The target is a DUF3293 domain-containing protein from an unclassified Thioalkalivibrio.

Target sequence: MLLRIGQRDPRLEAAVQAQGVKQASLLTAWNPRSDPLPEPENRARQARLERELAQAGWRCWPTVHRDPAGRWADEPGCCVLGMGAAELDTWMVGFDQNAAVVIEPPGTPRLVWHPALRSAG

Starting antibody Fv, numbered sequentially along each chain: VH: EVQLVESGGGLVQPKGSLKLSCAASGFTFRGGFMNWVRQAPGKGLEWVARILVLGDTPVTYYADSVKDRFTISRDDSQSMLYLQMNNLKTEDTAMYYCVRLGLEYWGQGTSVTVSS VL: DIQMTQSPASLSASVGETVTITCRASGNINNNLAWFQQKQGKSPQLLVYNADKLQDGVPSRFSGSGSGTQYSLKINSLQPEDFGSYYCQHSSIKSMTFGGGTKLEIK

Here is the predicted structure of the unmutated complex.
Amino acid sequence: MLLRIGQRDPRLEAAVQAQGVKQASLLTAWNPRSDPLPEPENRARQARLERELAQAGWRCWPTVHRDPAGRWADEPGCCVLGMGAAELDTWMVGFDQNAAVVIEPPGTPRLVWHPALRSAG
Amino acid sequence: EVQLVESGGGLVQPKGSLKLSCAASGFTFRGGFMNWVRQAPGKGLEWVARILVLGDTPVTYYADSVKDRFTISRDDSQSMLYLQMNNLKTEDTAMYYCVRLGLEYWGQGTSVTVSS
Amino acid sequence: DIQMTQSPASLSASVGETVTITCRASGNINNNLAWFQQKQGKSPQLLVYNADKLQDGVPSRFSGSGSGTQYSLKINSLQPEDFGSYYCQHSSIKSMTFGGGTKLEIK
Repeated sequence: MLLRIGQRDPRLEAAVQAQGVKQASLLTAWNPRSDPLPEPENRARQARLERELAQAGWRCWPTVHRDPAGRWADEPGCCVLGMGAAELDTWMVGFDQNAAVVIEPPGTPRLVWHPALRSAG
Repeated sequence: EVQLVESGGGLVQPKGSLKLSCAASGFTFRGGFMNWVRQAPGKGLEWVARILVLGDTPVTYYADSVKDRFTISRDDSQSMLYLQMNNLKTEDTAMYYCVRLGLEYWGQGTSVTVSS
Repeated sequence: DIQMTQSPASLSASVGETVTITCRASGNINNNLAWFQQKQGKSPQLLVYNADKLQDGVPSRFSGSGSGTQYSLKINSLQPEDFGSYYCQHSSIKSMTFGGGTKLEIK
């Protein structure tokens, strides 16, 4: 499923709700810290993320993430069912990702920053 | 390269105690999830324990066979995983492997023998 | 908890043959299943994850399939280096379960 980051997607919202969960997260292993990597390395990183999410007991749907502003190329990712902000810090740290997205239907997706980048609250 | 090196195995009497260690290198240990898996001589693989980090709090899970006797822990500053084994039984005799989540990297194992 | 029933317990085959090892879960595991190879005296090595995804560096003669409660590992054109034990494995957030293993002997 192609998703435009930062925008509501009624298809995704309906699918998440149909699974009986109140939330989901969008996560990727592509281009750690926004530094471009060769495609084979990015594919290996994404495969590792998918294995580790499954081994940690999470169910995931494959997604493609698009920057609506066109600043970066489409990236493979996962929609992780049931995952919210409380769980995301571990995965962002483990995969050196600057940010991830929480989906809490209905509503606009929420950006969650890596702990090292988070402003004091 | 990812390396996992177990140590601390040996011969111990029933009801004794032993602490296993695993030194990790080649990946970001903070934020990584870890497991202990064991294999009795001539037998299959058996999961023992795992440690997951959710937010700031480590969460631990144990196989029923070791619950309340074994304690998994970690030291992120030294990239070390531990297994404290108390009240050991002969059925705990096995090779113990340190395994990263995702299961593509296993240590070489450390042998534990529990015998009178 | 999910129980994994793996069969056969042992298997003997000739080089060049095709063999299939099966694993049945006691409930739906949603393709959360991996296959491992263990050669004598060595640590296990991951072959397949998420039911049908081949780990990097694993020869394409290995393949995984299945869904729901029934899963298989297939080895086409068996080679001498494929001798060893094979395990299926499932994880939930709270636990990990291995099948009983299959010892593959090359004739």

All structures and effects described here were predicted by computation at the binding interface, not measured.

## Mutant 1

VH Gly55Pro (CDR-H2) was combined with VL Gln55Glu (CDR-L2). The glycine grazed target Ala86 and Thr90, and the glutamine hydrogen-bonded to target Arg51. The pair was predicted to be strongly deleterious relative to the starting design, which remained the current lead. No reliable complex emerged, although proline may have restricted a backbone that needed flexibility.

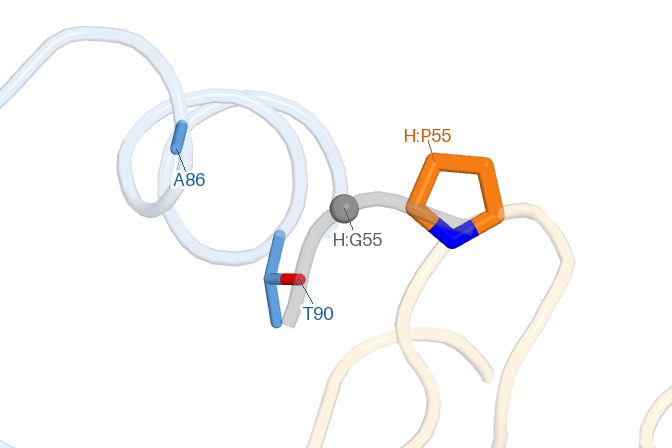
VH Gly55Pro overlaid on the earlier pose near target Ala86 and Thr90, with the old side chain gray, the new one orange and the target blue. Each close-up shows one of several predicted models, with close polar atoms joined by dashes; the text follows the consensus of the predictions, so the two can differ.

## Mutant 2

VH Arg100Leu (CDR-H3) replaced a residue salt-bridged to target Glu52 but close to the like-charged Arg48. VL Ile93Phe (CDR-L3) enlarged one resting against target Gly57. The calculation strongly disfavored this mutant. Its binding mode was unresolved, leaving lost charge pairing and added bulk as possible causes.

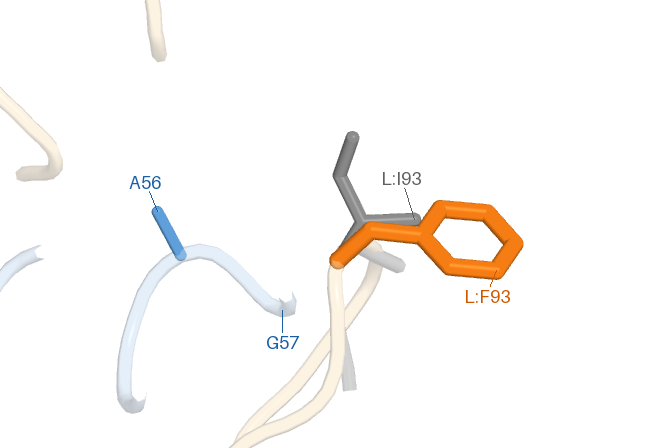
VL Ile93Phe overlaid on the earlier pose beside target Ala56 and Gly57.

## Mutant 3

VH Phe33Arg (CDR-H1) was paired with VH Gly102Val (CDR-H3). The phenylalanine contacted target Ala56, Thr90 and Trp91, while the glycine skimmed target Arg51, Glu52 and Gln55. Binding was predicted to be much weaker, with no dependable pose. A charge beside a largely nonpolar patch, or a branched side chain so near the helix, may have been poorly tolerated.

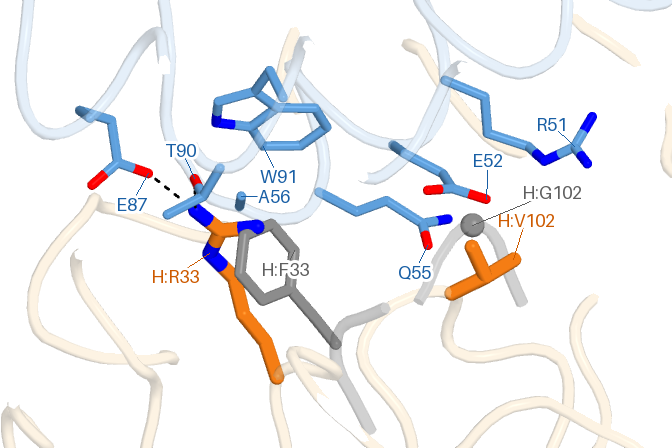
VH Phe33Arg and Gly102Val with target Arg51, Glu52, Gln55, Ala56, Thr90 and Trp91.

## Mutant 4

VL Asn32Gln (CDR-L1) lengthened a residue hydrogen-bonded to the backbone of target Ala54, and VL Gln55Leu removed the polar group bonded to target Arg51. The combination was predicted to be beneficial and became the current lead.

VL Gln32 hydrogen-bonded to the backbone of target Gly57 and lay against Arg59, suggesting that its extra length reached the loop and strand beyond the helix. VL Leu55 contacted target Arg51, whose long aliphatic stem can suit a nonpolar partner.

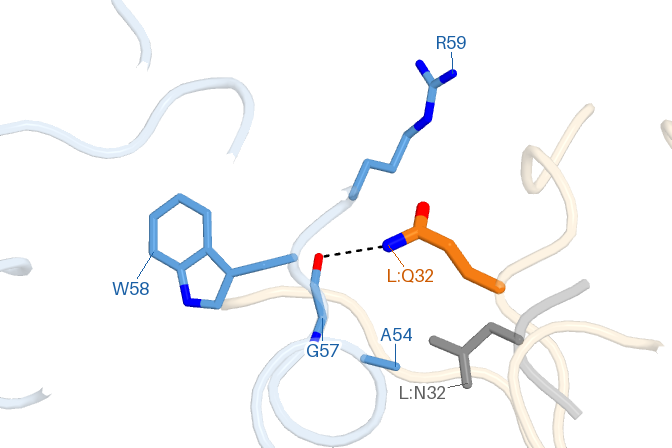
VL Asn32Gln with target Ala54, Gly57, Trp58 and Arg59.

## Mutant 5

VH Gly31Gln (CDR-H1) added a side chain on the fringe of target Thr90, Trp91 and Gly94. VL Ile93Trp replaced a residue lying against target Gly57 and Trp58. This mutant was predicted to bind far more weakly than the current lead.

Although VH Gln31 hydrogen-bonded to the backbone of target Val93, VL Trp93 only brushed target Ala56 and Gly57. The large ring probably fitted this turn poorly.

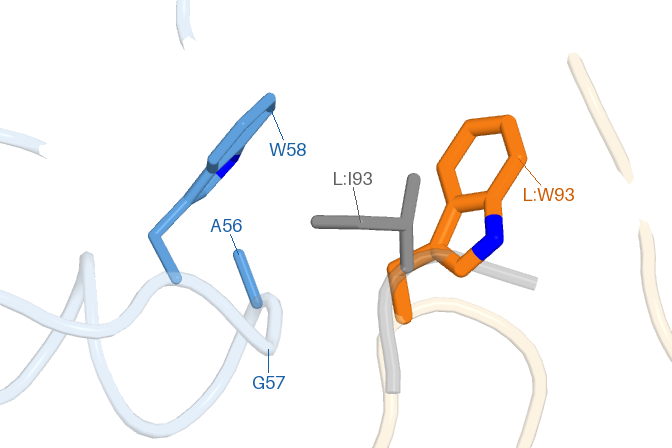
VL Ile93Trp with target Ala56, Gly57 and Trp58.

## Mutant 6

VH Arg100Tyr and Gly102Tyr altered residues that formed, respectively, a salt bridge with target Glu52 and a backbone hydrogen bond to target Arg51. The calculation disfavored the pair.

The pose shifted, with VH Tyr100 hydrogen-bonding to the backbone of target Gly94 and VH Tyr102 lying against target Gln55, Ala56 and Trp91. VH Arg50 lost its bond to the target Gln55 backbone. The rings apparently could not fit without displacing existing contacts.

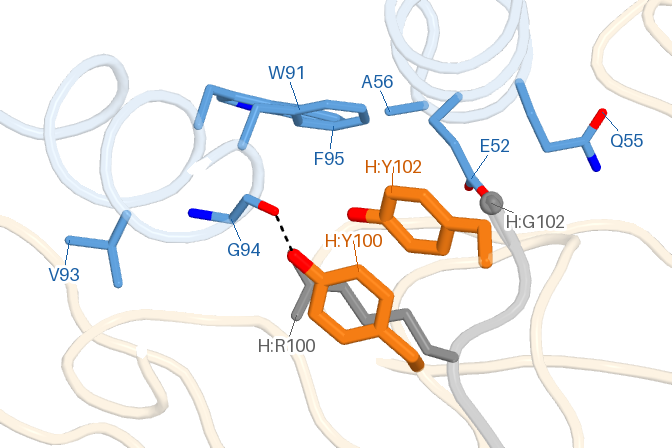
VH Arg100Tyr and Gly102Tyr near target Glu52, Gln55, Trp91 and Gly94, with the old binder overlaid on the new pose.

## Mutant 7

VL Asn30Tyr (CDR-L1) and Ile93Pro changed residues touching target Arg59 and target Gly57 and Trp58, respectively. Tighter binding was predicted, and both mutations were carried forward.

VL Tyr30 kept the target Arg59 contact, VL Pro93 lay against target Gly57, and VL Ser91 gained a hydrogen bond to target Gln55. An aromatic face is a plausible partner for arginine, and proline may have stiffened CDR-L3 in a suitable shape.

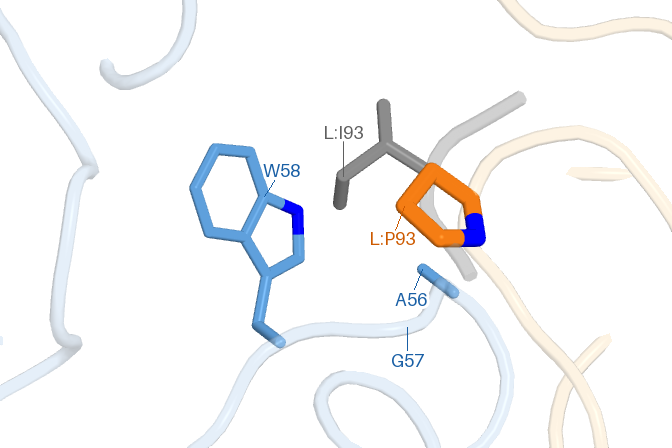
VL Ile93Pro with target Ala56, Gly57 and Trp58.

## Mutant 8

VL Tyr30Asn and Gln32Asn restored the original CDR-L1. The tyrosine had contacted target Arg59, while the glutamine touched target Ala54 and hydrogen-bonded to the Trp58 backbone. The reversion was predicted to be deleterious.

VL Asn30 still touched target Arg59, but VL Asn32 bonded to the backbone of target Ala54 instead. The shorter side chains probably engaged the loop and strand less fully.

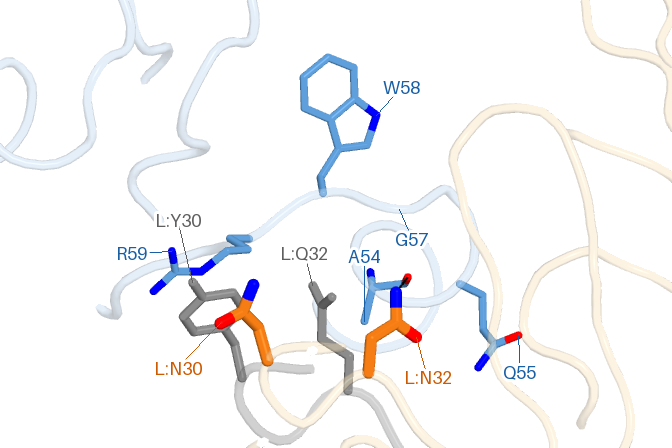
VL Tyr30Asn and Gln32Asn with target Ala54, Gly57, Trp58 and Arg59.

## Mutant 9

VH Glu104Asp (CDR-H3) shortened a residue salt-bridged to target Arg51 and near the like-charged Glu52. It came with VL Leu55Glu and Met96His, at positions marginally touching target Arg51 and Gln55, respectively. The set was strongly disfavored by the calculation.

VL Glu55 took over the salt bridge to target Arg51, while VH Asp104 and VL His96 made only faint contact. VH Arg100 lost its pairing with target Glu52. Placing both acids around the same arginine may have been costly.

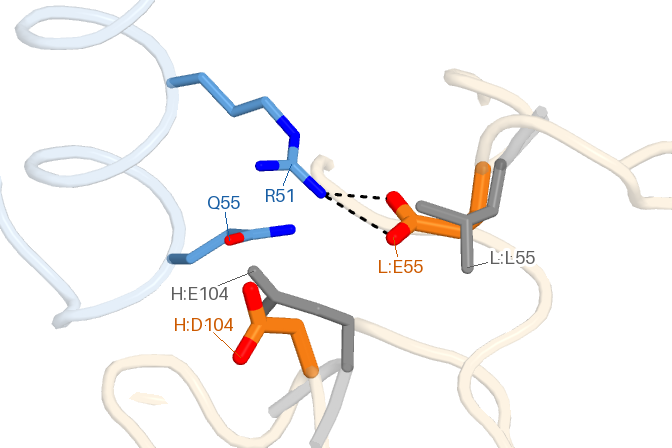
VH Glu104Asp and VL Leu55Glu near target Arg51 and Gln55, with the old binder overlaid on the new pose.

## Mutant 10

VH Arg30Leu, Gly55Tyr and Gly102Asp were introduced together. The arginine grazed target Val93, VH Gly55 skimmed target Ala86 and Thr90, and the VH Gly102 backbone bonded to target Arg51. A large loss of binding was predicted.

VH Leu30 made no lasting contact, VH Tyr55 met target Ala86, and VH Val53 lost its backbone bond to target Thr90. VH Asp102 paired with target Arg51 but also approached Glu52, so repulsion may have compounded crowding at the former glycines.

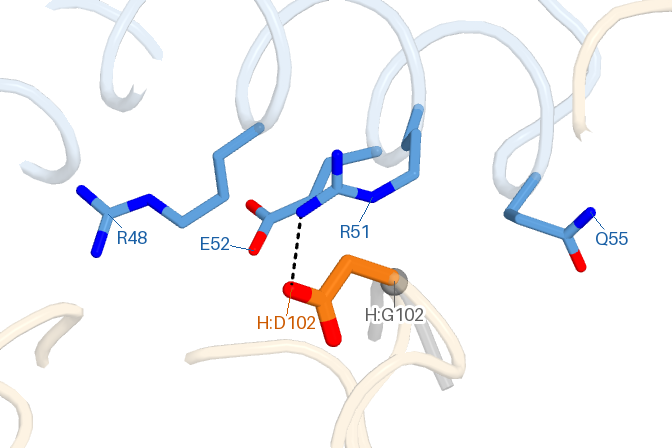
VH Gly102Asp with target Arg48, Arg51, Glu52 and Gln55.

## Mutant 11

This mutant combined VH Phe33Gln, Leu52Asn and Glu104Asp. The phenylalanine lay against target Ala56, Thr90 and Trp91, the leucine had no stable target contact, and the glutamate paired with target Arg51 near Glu52. The calculation favored the set, making it the current lead.

VH Asp104 kept the salt bridge without the close approach to target Glu52, possibly easing repulsion, and here had no neighboring acid at VL 55. VH Gln33 only brushed target Gln55 and Ala56, VH Asn52 made no steady contact, and VH Arg100 lost its salt bridge, so the contacts explained the gain only partly.

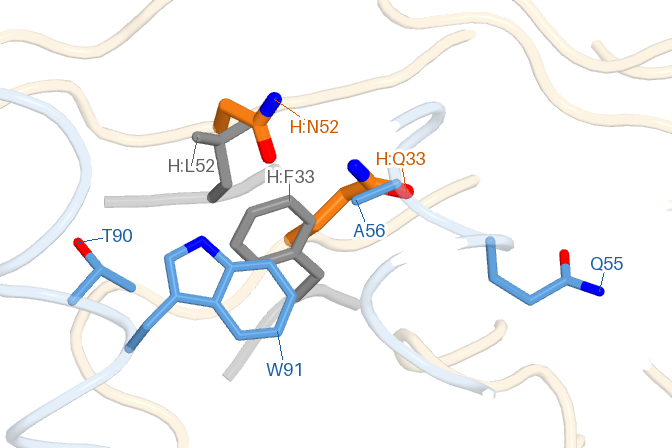
VH Phe33Gln and Leu52Asn with target Gln55, Ala56, Thr90 and Trp91.

## Mutant 12

VH Gln33Phe and VL Tyr30Asn reverted residues that grazed target Gln55 and Ala56 and contacted target Arg59, respectively. VL Asn31Lys changed a position without steady contact. The mutant was predicted to bind more weakly.

VH Phe33 met target Ala56 without regaining Thr90 or Trp91, and VL Lys31 found no partner. VL Asn30 still touched target Arg59, but VL Gln32 lost contact with target Ala54. As in mutant 8, removing the tyrosine ring may have contributed.

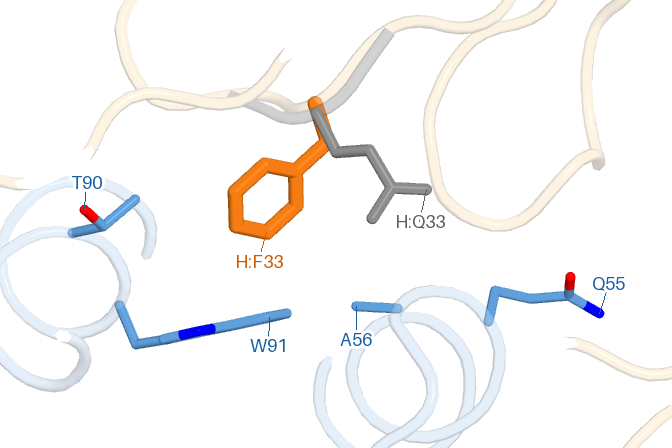
VH Gln33Phe with target Gln55, Ala56, Thr90 and Trp91.

## Mutant 13

VL Ala34Arg enlarged a CDR-L1 residue just within reach of target Gln55, and VL Tyr49Leu replaced a framework ring lying against target Arg51. The predicted effect was severely deleterious. No trustworthy pose was obtained, though arginine may have crowded the site while leucine covered target Arg51 less well.

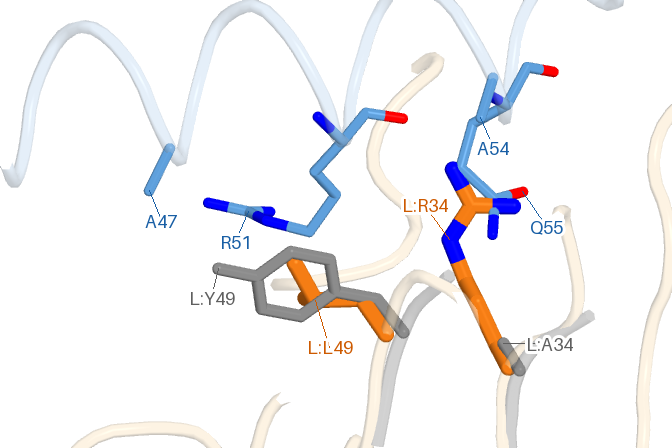
VL Ala34Arg and Tyr49Leu overlaid on the earlier pose near target Arg51, Ala54 and Gln55.

## Mutant 14

VH Gly102Tyr was paired with VL Pro93Thr. The glycine backbone bonded to target Arg51, and the proline rested against target Gly57. The calculation strongly disfavored the pair and could not place the antibody reliably. This was consistent with limited room at VH 102, although a more flexible CDR-L3 may also have mattered.

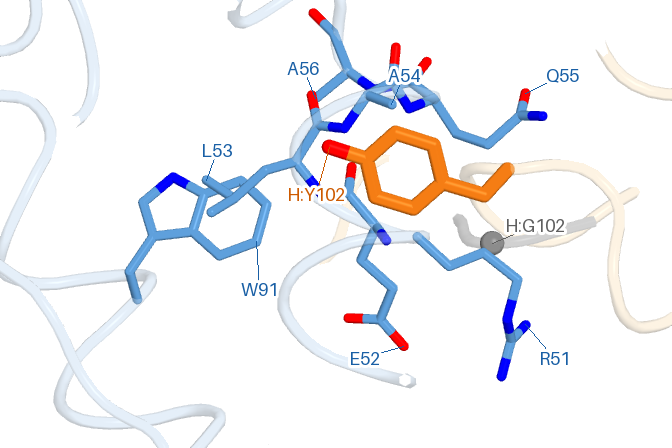
VH Gly102Tyr overlaid on the earlier pose near target Arg51, Glu52, Gln55 and Ala56.

## Mutant 15

VH Gly102Pro and Asp104Glu changed residues that held target Arg51 by a backbone hydrogen bond and a salt bridge, respectively. VL Ser91Thr altered a residue hydrogen-bonded to both the backbone and side chain of target Gln55. Much weaker binding was predicted.

VH Glu104 retained the salt bridge, but VH Pro102 and VL Thr91 contacted the helix without the former hydrogen bonds. Proline has no backbone NH to donate, and threonine's methyl group may have misaligned its hydroxyl.

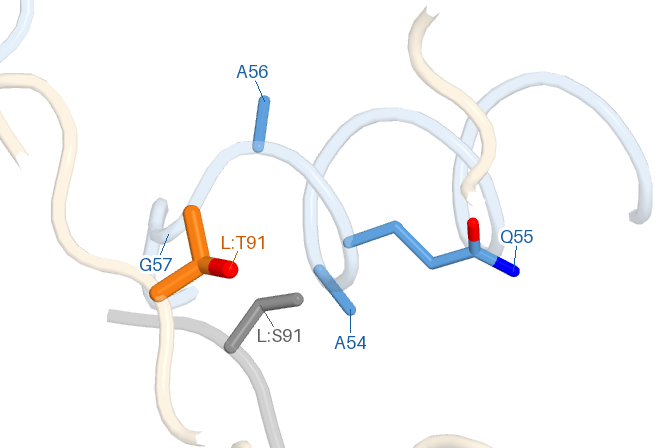
VL Ser91Thr with target Ala54, Gln55, Ala56 and Gly57.

## Mutant 16

VH Leu103Gly removed a CDR-H3 side chain lying against target Gln55, and VL Ser92Thr changed a residue at the edge of target Ala56 and Gly57. Predicted to be beneficial, the pair was adopted into the current lead.

The VH Gly103 backbone hydrogen-bonded to target Gln55, while VL Thr92 remained peripheral. VH Gln33 and Gly55 gained bonds to the backbones of target Ala56 and Ala86, respectively. Removing the leucine probably let CDR-H3 settle closer around target Gln55.

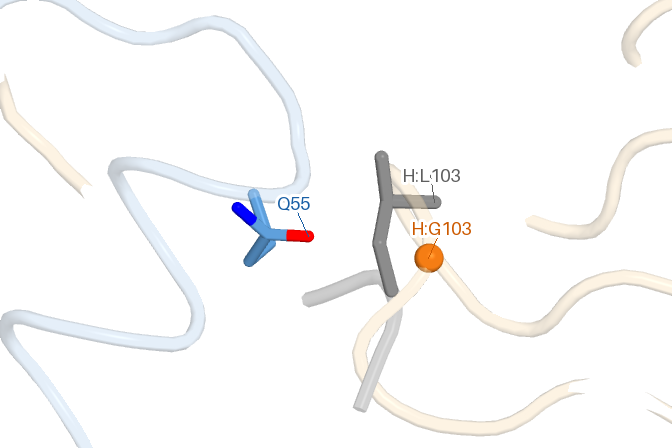
VH Leu103Gly beside target Gln55, with the old binder overlaid on the new pose.

## Mutant 17

VH Gln33Phe replaced the residue hydrogen-bonded to the target Ala56 backbone, and VL Leu55Glu replaced a nonpolar contact with target Arg51. The mutant was predicted to bind far more weakly.

VH Phe33 touched target Ala56 without a hydrogen bond, and VH Gly55 lost its bond to target Ala86. VL Glu55 formed a salt bridge with target Arg51, which, as in mutant 9, may not have repaid the cost of burying another acid.

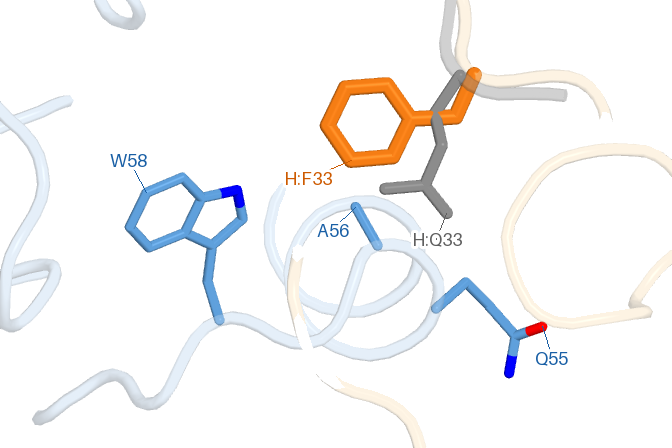
VH Gln33Phe with target Gln55, Ala56 and Trp58.

## Final design

Mutant 16 was the best overall, with a confidently modelled interface and much tighter predicted binding than the start. It carried VH Phe33Gln, Leu52Asn, Leu103Gly and Glu104Asp, with VL Asn30Tyr, Asn32Gln, Gln55Leu, Ser92Thr and Ile93Pro. No mutation was tested alone, so individual contributions remained inferences.

Final sequence: VH: EVQLVESGGGLVQPKGSLKLSCAASGFTFRGGQMNWVRQAPGKGLEWVARINVLGDTPVTYYADSVKDRFTISRDDSQSMLYLQMNNLKTEDTAMYYCVRLGGDYWGQGTSVTVSS VL: DIQMTQSPASLSASVGETVTITCRASGNIYNQLAWFQQKQGKSPQLLVYNADKLLDGVPSRFSGSGSGTQYSLKINSLQPEDFGSYYCQHSTPKSMTFGGGTKLEIK

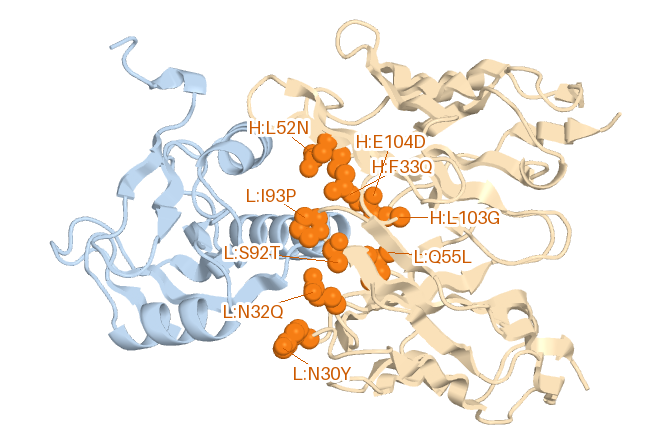
The final complex, with the target pale blue, the binder pale orange and side chains that differ from the start as orange spheres.

The predictions favored a compact CDR-H3 against the target helix. The backbones of VH Gly102, Gly103 and Asp104 hydrogen-bonded to target Gln55, VH Leu101 covered target Glu52, Gln55 and Ala56, and VH Arg100 paired with target Glu52. Target Arg51 was best met by the uncharged VL Tyr49 and Leu55.

Around the end of the helix, the calculation preferred glutamines at VH 33 and VL 32 to bond with the target Ala56 and Gly57 backbones, a compact proline at VL 93 against target Gly57 and Trp58, and an aromatic VL Tyr30 against target Arg59. VH Leu54 and Gly55 added contacts at target Ala86 and Glu87.

The changes to avoid, judging from the disfavored combinations, were any replacement of VH Gly55 or Gly102, large rings at VL 93, and glutamate at VL 55, even where it formed a salt bridge.